Mutating a nanobody against an Ig-like domain from Sphingopyxis

The surface covered by the nanobody was an acidic patch, made mostly of loops, on an Ig-like domain-containing protein from Sphingopyxis sp. KK2. The binding effects described here are computed estimates, as are the structures, and only experiments could confirm them.

Target sequence: ELVVTQTDEAGNESDPTPAIAPDLTAPDAPTADVDDATGTIVTGTGEPGATITVYAPDGETVLGSGTVQPDGSYSVTIPAQTNGEELVVTQTDEAGNESDPTPTIAP

Starting nanobody, numbered sequentially rather than by an antibody scheme: EVQLVESGGGVVQPGGSLRLSCVASRILVSLVMMAWYRQTPGNQRDWLATITARGTTKYADSVKGRFTVSRDNAKNTVYLQMNSLRPEDTALYYCRDYLYGYWGQGTLVTVSS

Computed backbone of the complex, before any changes:
């Protein structure tokens, strides 16, 4: 049995999922790559319907977000990142569980 | 170039506690996300915990409630307090910066009776 580490912001755990209990398990970390030419597009794969969030190296500043498509792919546009710094990418499922972070290097 | 030096590992009995330290140079731990990972032989490094620039922390489910990440900005050091240690926690523990992706050399934790 899995336990959400925090109550969602609405304090509601009653939204059922298809698992044994509401899906309280964070999705796997998404894959992530930053386009080499411009540093403006992060692509990869994740859990369909999940929200992808791309953070700056501080782990707080959101550079962009998007939704994983039914085929599992995603593409997020961000302001140009061309200084060789890492970006942090997470996915958050529809139940509000956020994945482990995936680092990816911008050009 | 960033250098990260972990310390504080050792041998401890199940149920025991250890505090690991990661001293950073050429990067300010207060300005970037820092993380702890661990690795057992033959496996990939597993993410354990992060602390963001503003001090927000997150934990892998396997360590939640037992491990606490913190930092001391004046010493440019990140800590991992490990309580209620189990034999499954035996691993090489690494810190990682999320600015350029450097790793430390690791510090070994062995939990055995």
């Amino acid at each position: 049995e899995l336990v959400v580490t925090q109550t969602d912001e609405a304090g509601n755990e009653s939204d059922p999922t298809p698992a044994i209990a509401p899906d309280l398990t964070a999705p796997d970390a998404p894959t992530a790559d930053v386009d080499d030419a411009t540093g403006t597009i992060v692509t990869g794969t994740g859990e369909p319907g999940a929200t992808i969030t791309v953070y700056a190296p501080d782990g707080e500043t959101v550079l962009g977000s998007g939704t994983v498509q039914p085929d599992g792919s995603y593409s997020v546009t961000i302001p140009a990142q061309t200084n060789g710094e890492e970006l942090v990418v997470t996915q958050t499922d529809e139940a509000g569980n956020e994945s482990d972070p995936t680092p990816t290097i911008a050009p | 170039e960033v250098q990260l030096v972990e310390s504080g590992g050792g041998v401890v009995q199940p149920g025991g506690s250890l505090r690991l330290s990661c001293v950073a140079s050429r990067i300010l731990v207060s300005l970037v996300m820092m993380a702890w990972y661990r690795q057992t032989p033959g496996n990939q490094r597993d993410w354990l915990a992060t602390i963001t620039a503003r001090g927000t922390t997150k934990y892998a489910d396997s360590v939640k409630g037992r491990f606490t990440v913190s930092r001391d900005n004046a010493k440019n050091t990140v800590y991992l307090q490990m309580n209620s240690l189990r034999p499954e926690d035996t691993a090489l523990y690494y810190c990682r910066d999320y600015l350029y992706g450097y790793w430390g050399q690791g510090t070994l934790v062995t939990v055995s009776s």

On the target, one loop ran from Pro57 to Glu60, another supplied Gly84 and Glu85, and a third ran from Glu98 to Pro101. Strand residues Glu86, Val88 and Pro103 completed the main surface. The binder's CDR2 reached the target's Asp58, Glu60 and Glu98, while CDR3 lay against the stretch from Gly84 to Val88 and the nearby prolines. Met33 of CDR1 and framework Trp47 both touched the target's Pro101. All mutations were in the binder, and each mutant was made from and compared with the baseline, the best design up to that point.

Y98F, in CDR3, was far superior to the starting design by the score. The binder's Tyr98 had rested against the target's Val88, Pro101 and Pro103, and phenylalanine kept the same partners, so the contacts alone did not explain the gain. A plausible reading was that this nonpolar patch suited the ring but offered little to the hydroxyl, which is costly to take out of water without a hydrogen-bond partner. This mutant became the baseline.

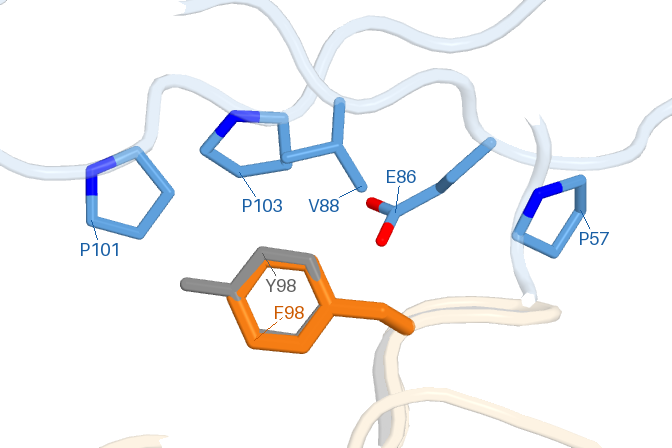
Y98F near the target's Val88, Pro101 and Pro103, with the old side chain in gray, the new one in orange and target residues in blue. Each close-up shows one of several predicted models, with close polar atoms joined by dashes; some don't hold up in repeat predictions, and the text doesn't count them.

R54L, in CDR2, was predicted to improve binding. Arg54 had lain against the target's Glu60, forming a salt bridge and a backbone hydrogen bond with it. Leucine kept only the packing, but the binder's Thr56 gained a hydrogen bond to the same glutamate. An exposed salt bridge can be worth little, and the neighboring threonine may have made up for its loss. Leu54 was carried forward.

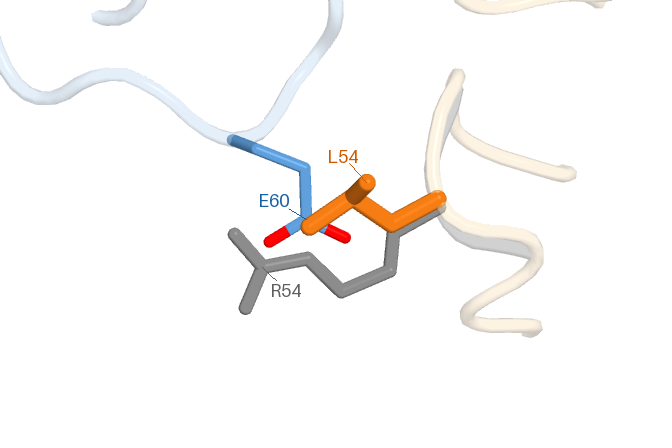
R54L beside the target's Glu60.

Y100H was far inferior by the score. The binder's Tyr100, in CDR3, had leaned on the target's Glu85, whereas histidine hydrogen-bonded to the backbone of Gly84. Elsewhere, the binder's Phe98 lost contact with the target's Pro101. The new bond apparently did not repay the lost packing, and tyrosine stayed.

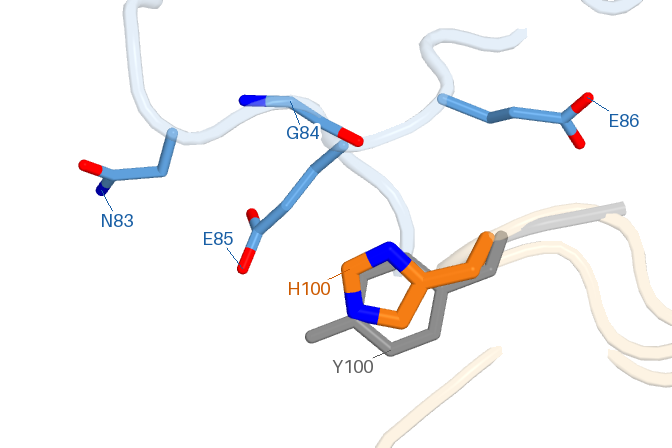
Y100H with the target's Asn83, Gly84, Glu85 and Glu86.

For G101H, the prediction was severely impaired binding. The binder's Gly101, in CDR3, had only grazed the target's Glu86, and with histidine there the nanobody could not be placed reliably on the target. Glycine takes little room and allows backbone angles that other residues resist, and either property could have mattered.

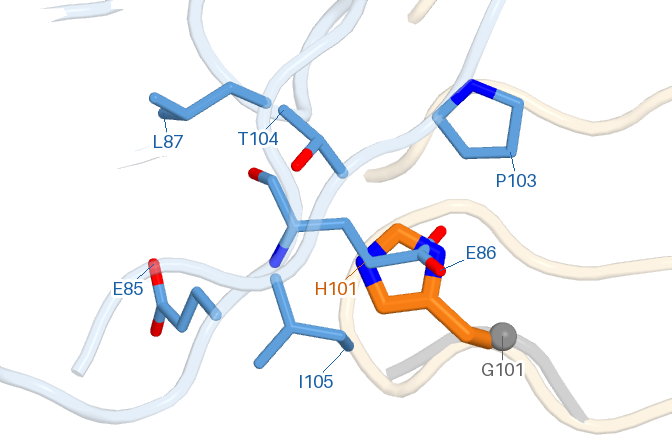
G101H laid onto the baseline pose, near the target's Glu86, Pro103 and Ile105.

T56R+K58R+D97E was superior by the score. In CDR2, Arg56 replaced the threonine's hydrogen bond to the target's Glu60 with a salt bridge and side-chain packing. Arg58 kept the lysine's salt bridge to the target's Glu98, lay along that residue and hydrogen-bonded to the backbone of Glu98 and Ser99. In CDR3, Glu97 was as marginal to the target's Glu86 as aspartate had been, and Tyr100 eased away from the target's Glu85.

Arginine's long reach and broad guanidinium group suit a surface of carboxylates and exposed carbonyls, which made the CDR2 changes a plausible source of the gain. The three mutations arrived together, however, so their shares could not be separated. All three entered the baseline.

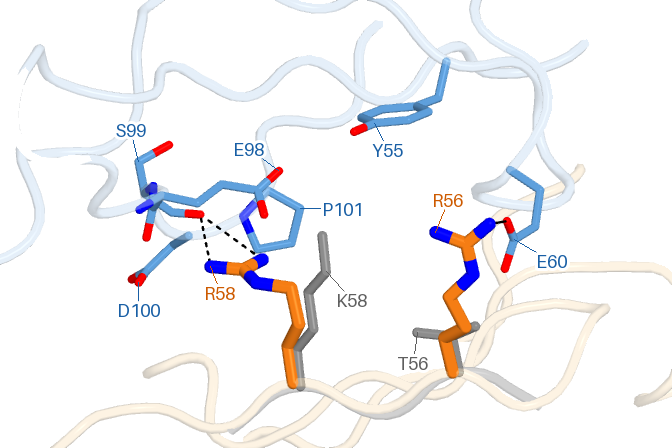
T56R and K58R with the target's Glu60, Glu98 and Ser99.

A53K+R96M+Y100N was predicted to impair binding substantially. Lys53 in CDR2 kept alanine's backbone hydrogen bond and packing with the target's Asp58. Met96 in CDR3 touched the target's Glu86 and Pro103 but could not reproduce Arg96's salt bridge to Glu86, and Asn100 remained at the fringe of the interface.

The rest of the binder also adjusted. Arg56 gained a hydrogen bond to the backbone of the target's Gly59, and Phe98 gained contact with Pro57 and a backbone hydrogen bond with Glu86. Against this, the binder's Met33 and Phe98 both left the target's Pro101, and its Arg58 lost the bond to Ser99. The missing salt bridge and the loosened cover on Pro101 were reasonable suspects, though no single mutation could be blamed.

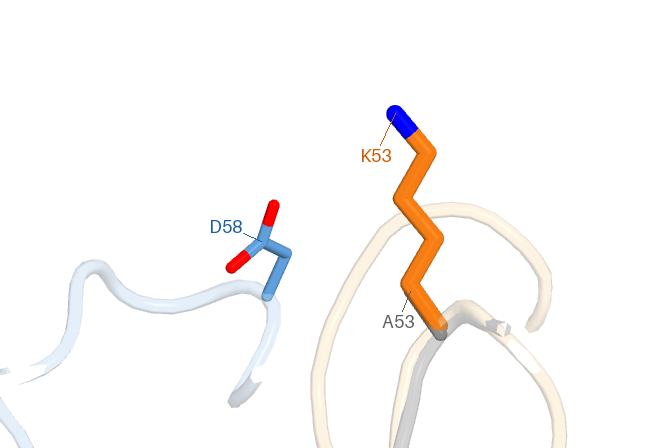
A53K beside the target's Asp58.

L31D left the score essentially unchanged. Leucine and aspartate at this CDR1 position both made only glancing contact with the target's Asp58. The side chain was probably too peripheral for even a like charge to matter, and the baseline kept Leu31.

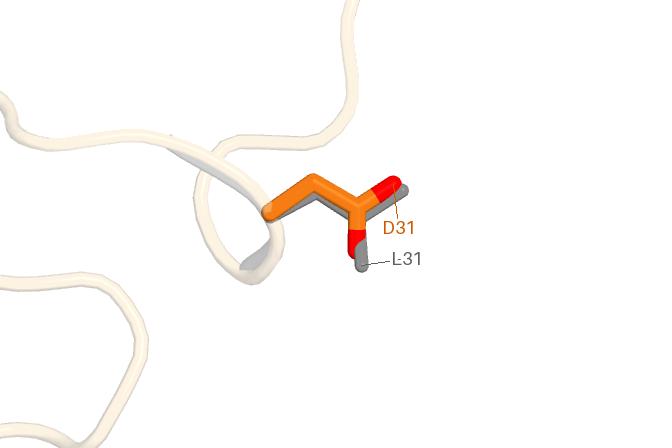
L31D, with no target residue close enough to be drawn.

By the score, L31V+T52S+R58F was greatly inferior. No dependable complex emerged, so only the old contacts could guide interpretation. Leu31 had been peripheral, but Thr52 in CDR2 had fitted against the target's Gly59 and Glu60 and hydrogen-bonded to Glu60. Serine retained the hydroxyl without the methyl group, while phenylalanine could supply neither the charge nor the hydrogen-bond donors that Arg58 had offered the target's Glu98 and Ser99. Either loss might have contributed.

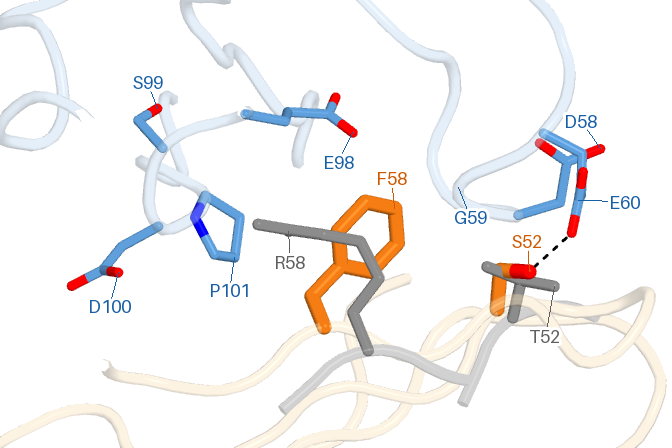
T52S and R58F with the target's Gly59, Glu60, Glu98 and Ser99.

G101R was predicted to impair binding heavily. A positive charge near the target's Glu86 might have looked attractive, yet the glycine's slight contact gave way to a complex with no trustworthy arrangement. As with histidine, the likelier issue was the room or backbone shape needed at this point in CDR3.

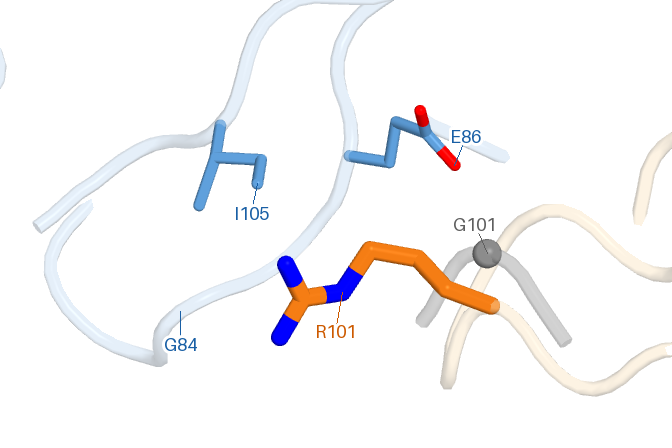
G101R near the target's Gly84, Glu86 and Ile105.

The mutant T52N+Y100V+G101T scored as far inferior, and its position on the target was uncertain. Asparagine changed the shape of the residue that had fitted the target's Gly59 and Glu60. In CDR3, two adjacent beta-branched residues replaced a tyrosine and a glycine that had only skirted the target around Glu86. Such branching restricts the backbone and may have distorted the loop, but the effects were confounded.

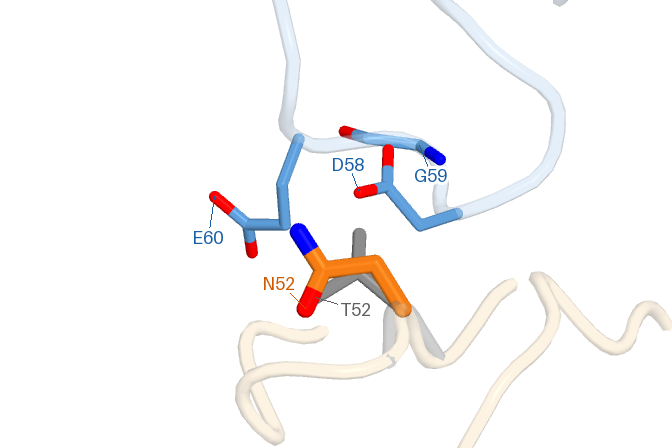
T52N laid onto the baseline pose, with the target's Asp58, Gly59 and Glu60.

A large impairment of binding was predicted for V32K+R58N+F98K, which yielded no credible docked structure. Val32 in CDR1 had only brushed the target's Pro57 and Asp58. Asparagine was too short and neutral to reproduce Arg58's hold on the target's Glu98, and Lys98 put a charge where a ring had covered the target's Val88, Pro101 and Pro103. The result suggested that an acidic target did not welcome lysine just anywhere.

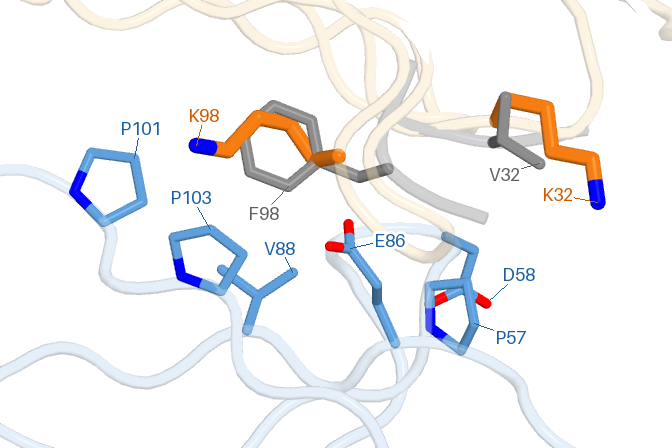
V32K and F98K laid onto the baseline pose, with the target's Pro57, Asp58, Val88, Pro101 and Pro103.

A53W+R56H+Y100W came out far inferior by the score, without a well-defined binding mode. The binder's small Ala53 had sat close enough to the target's Asp58 for their backbones to hydrogen-bond, and tryptophan may have crowded that approach. Mostly neutral histidine was a poor substitute for Arg56 opposite the target's Glu60, and Trp100 added bulk at the edge of the interface. Any of these could have been responsible.

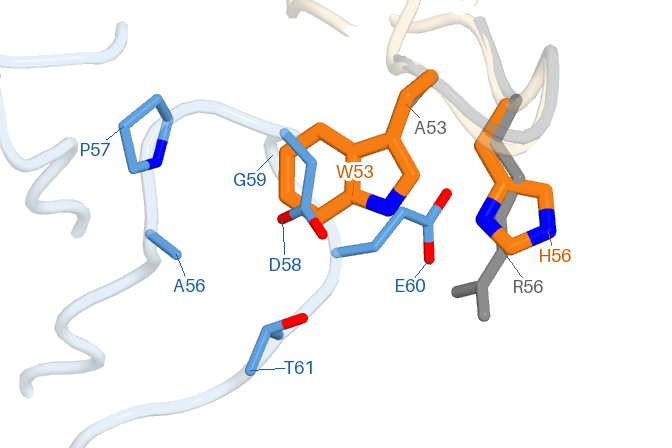
A53W and R56H laid onto the baseline pose, with the target's loop from Ala56 to Thr61.

T50A was predicted to impair binding. Thr50 in CDR2 had just reached the target's Pro101, and alanine made no persistent contact. The binder's Arg56 also stopped lying against the target's Glu60 and gained a hydrogen bond to the backbone of Gly59. Threonine may therefore have helped position CDR2 despite touching little itself, and it was retained.

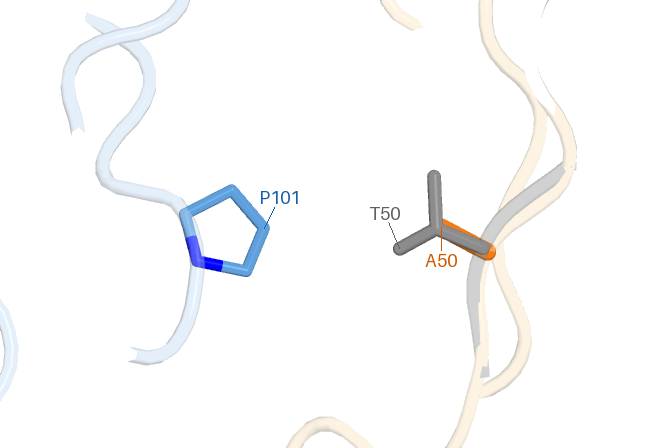
T50A near the target's Pro101.

With V32L+R56L+F98L, the score was far inferior and the complex could not be modelled with confidence. Leu32 enlarged a peripheral residue near the target's Pro57 and Asp58, and Leu56 removed the charge that had paired with Glu60. Leu98 stayed nonpolar but lacked the flat ring that had spanned the target's valine and prolines. Added hydrophobicity evidently did not rescue the combination.

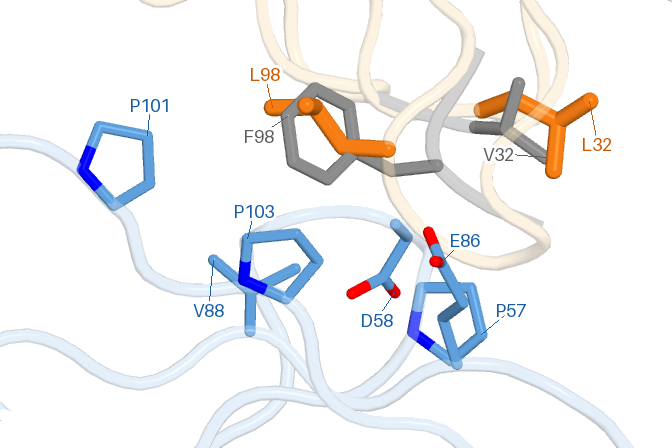
V32L and F98L laid onto the baseline pose, with the target's Pro57, Asp58, Val88, Pro101 and Pro103.

T52I+R56Q+F98V was also expected to impair binding greatly, and no convincing placement was found. Isoleucine lacked the hydroxyl of Thr52 and glutamine the charge of Arg56, both of which had been directed at the target's Glu60. Valine was probably too short to cover the patch beneath the binder's Phe98. With both regions altered, the cause remained unresolved.

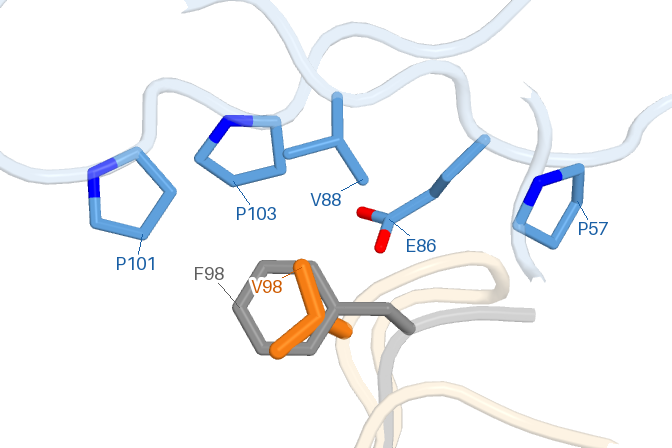
F98V laid onto the baseline pose, with the target's Val88, Pro101 and Pro103.

G101T on its own proved far inferior by the score, again leaving the binding mode unsettled. Glycine's faint contact with the target's Glu86 could hardly account for this. Since modest, neutral threonine fared as poorly as histidine and arginine, the binder's CDR3 probably depended on glycine's flexibility or its lack of a side chain.

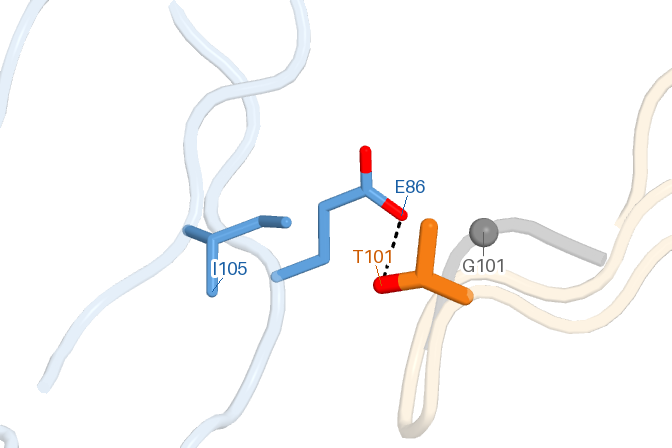
G101T near the target's Glu86 and Ile105.

L31Y+R58H+R96Y was predicted to impair binding by a wide margin. Tyr31, like leucine, scarcely reached the target's Asp58. The binder's His58 only grazed the target's Glu98, giving up arginine's salt bridge and its hydrogen bonds to the backbone. Tyr96 touched the target's Glu86 and Pro103, but offered Glu86 a neutral hydrogen bond in place of a salt bridge. Losing both charge pairs was the likeliest explanation, though neither loss was tested alone.

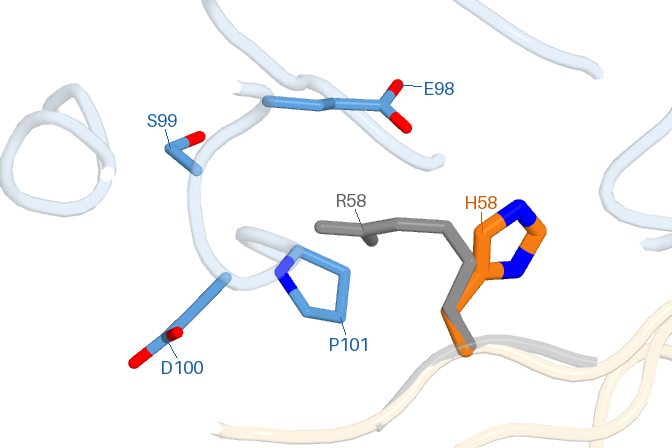
R58H with the target's Glu98, Ser99, Asp100 and Pro101.

F98S was far inferior by the score, and the nanobody had no reliable position on the target. Small, polar serine could not replace the ring over the target's Val88, Pro101 and Pro103. This single mutation supported the inference that covering the patch was central to the modelled interface.

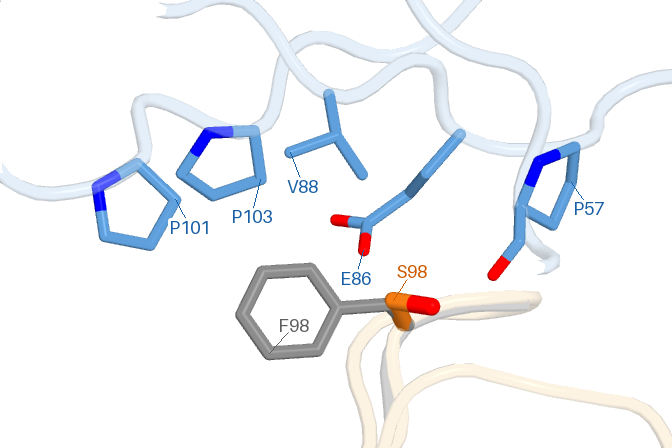
F98S laid onto the baseline pose, with the target's Val88, Pro101 and Pro103.

R56H by itself was predicted to impair binding strongly. Histidine still lay against the target's Glu60, but a hydrogen bond replaced the salt bridge, and the binder's Met33 and Phe98 both lost contact with the target's Pro101. Threonine had managed here with a hydrogen bond in an earlier baseline, so charge may not have been the whole story. The histidine ring may also have shifted how the nanobody sat.

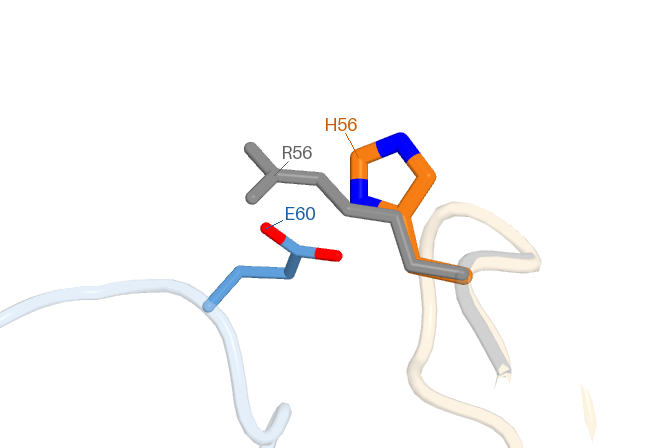
R56H beside the target's Glu60.

The best design overall was Y98F+R54L+T56R+K58R+D97E. It was far superior to the start by the score, and its interface was predicted with confidence.

Final nanobody: EVQLVESGGGVVQPGGSLRLSCVASRILVSLVMMAWYRQTPGNQRDWLATITALGRTRYADSVKGRFTVSRDNAKNTVYLQMNSLRPEDTALYYCREFLYGYWGQGTLVTVSS

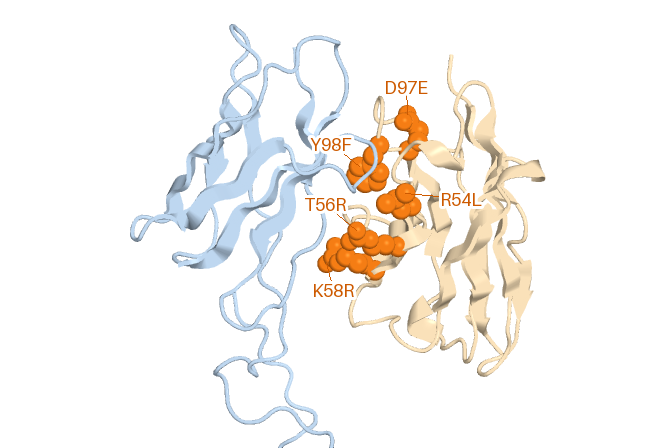
The whole final complex, with the target in pale blue, the binder in pale orange and the side chains that differ from the start as orange spheres.

The predictions favored a binder that covered the target's nonpolar center and paired with the glutamates around it. The patch of Val88, Pro101 and Pro103 was best served by phenylalanine at binder position 98, with Met33 and Trp47 helping to cover Pro101. The binder's Arg56, Arg58 and Arg96 met the target's Glu60, Glu98 and Glu86, respectively, although the latter two arginines were only ever removed alongside other mutations. Thr52 added a hydroxyl for Glu60, and leucine was preferred to arginine at position 54. Backbone hydrogen bonds joined the binder's Met33, Ala53 and Leu99 to the target's Pro57, Asp58 and Glu86.

The predictions also favored keeping the binder's Thr50, Tyr100 and especially Gly101, however little they touched, while position 31 tolerated a change in charge. They argued against a small polar residue at binder position 98, histidine at 56 or 100, any of the side chains tried at 101, and trading away the cover on the target's Pro101 for new hydrogen bonds.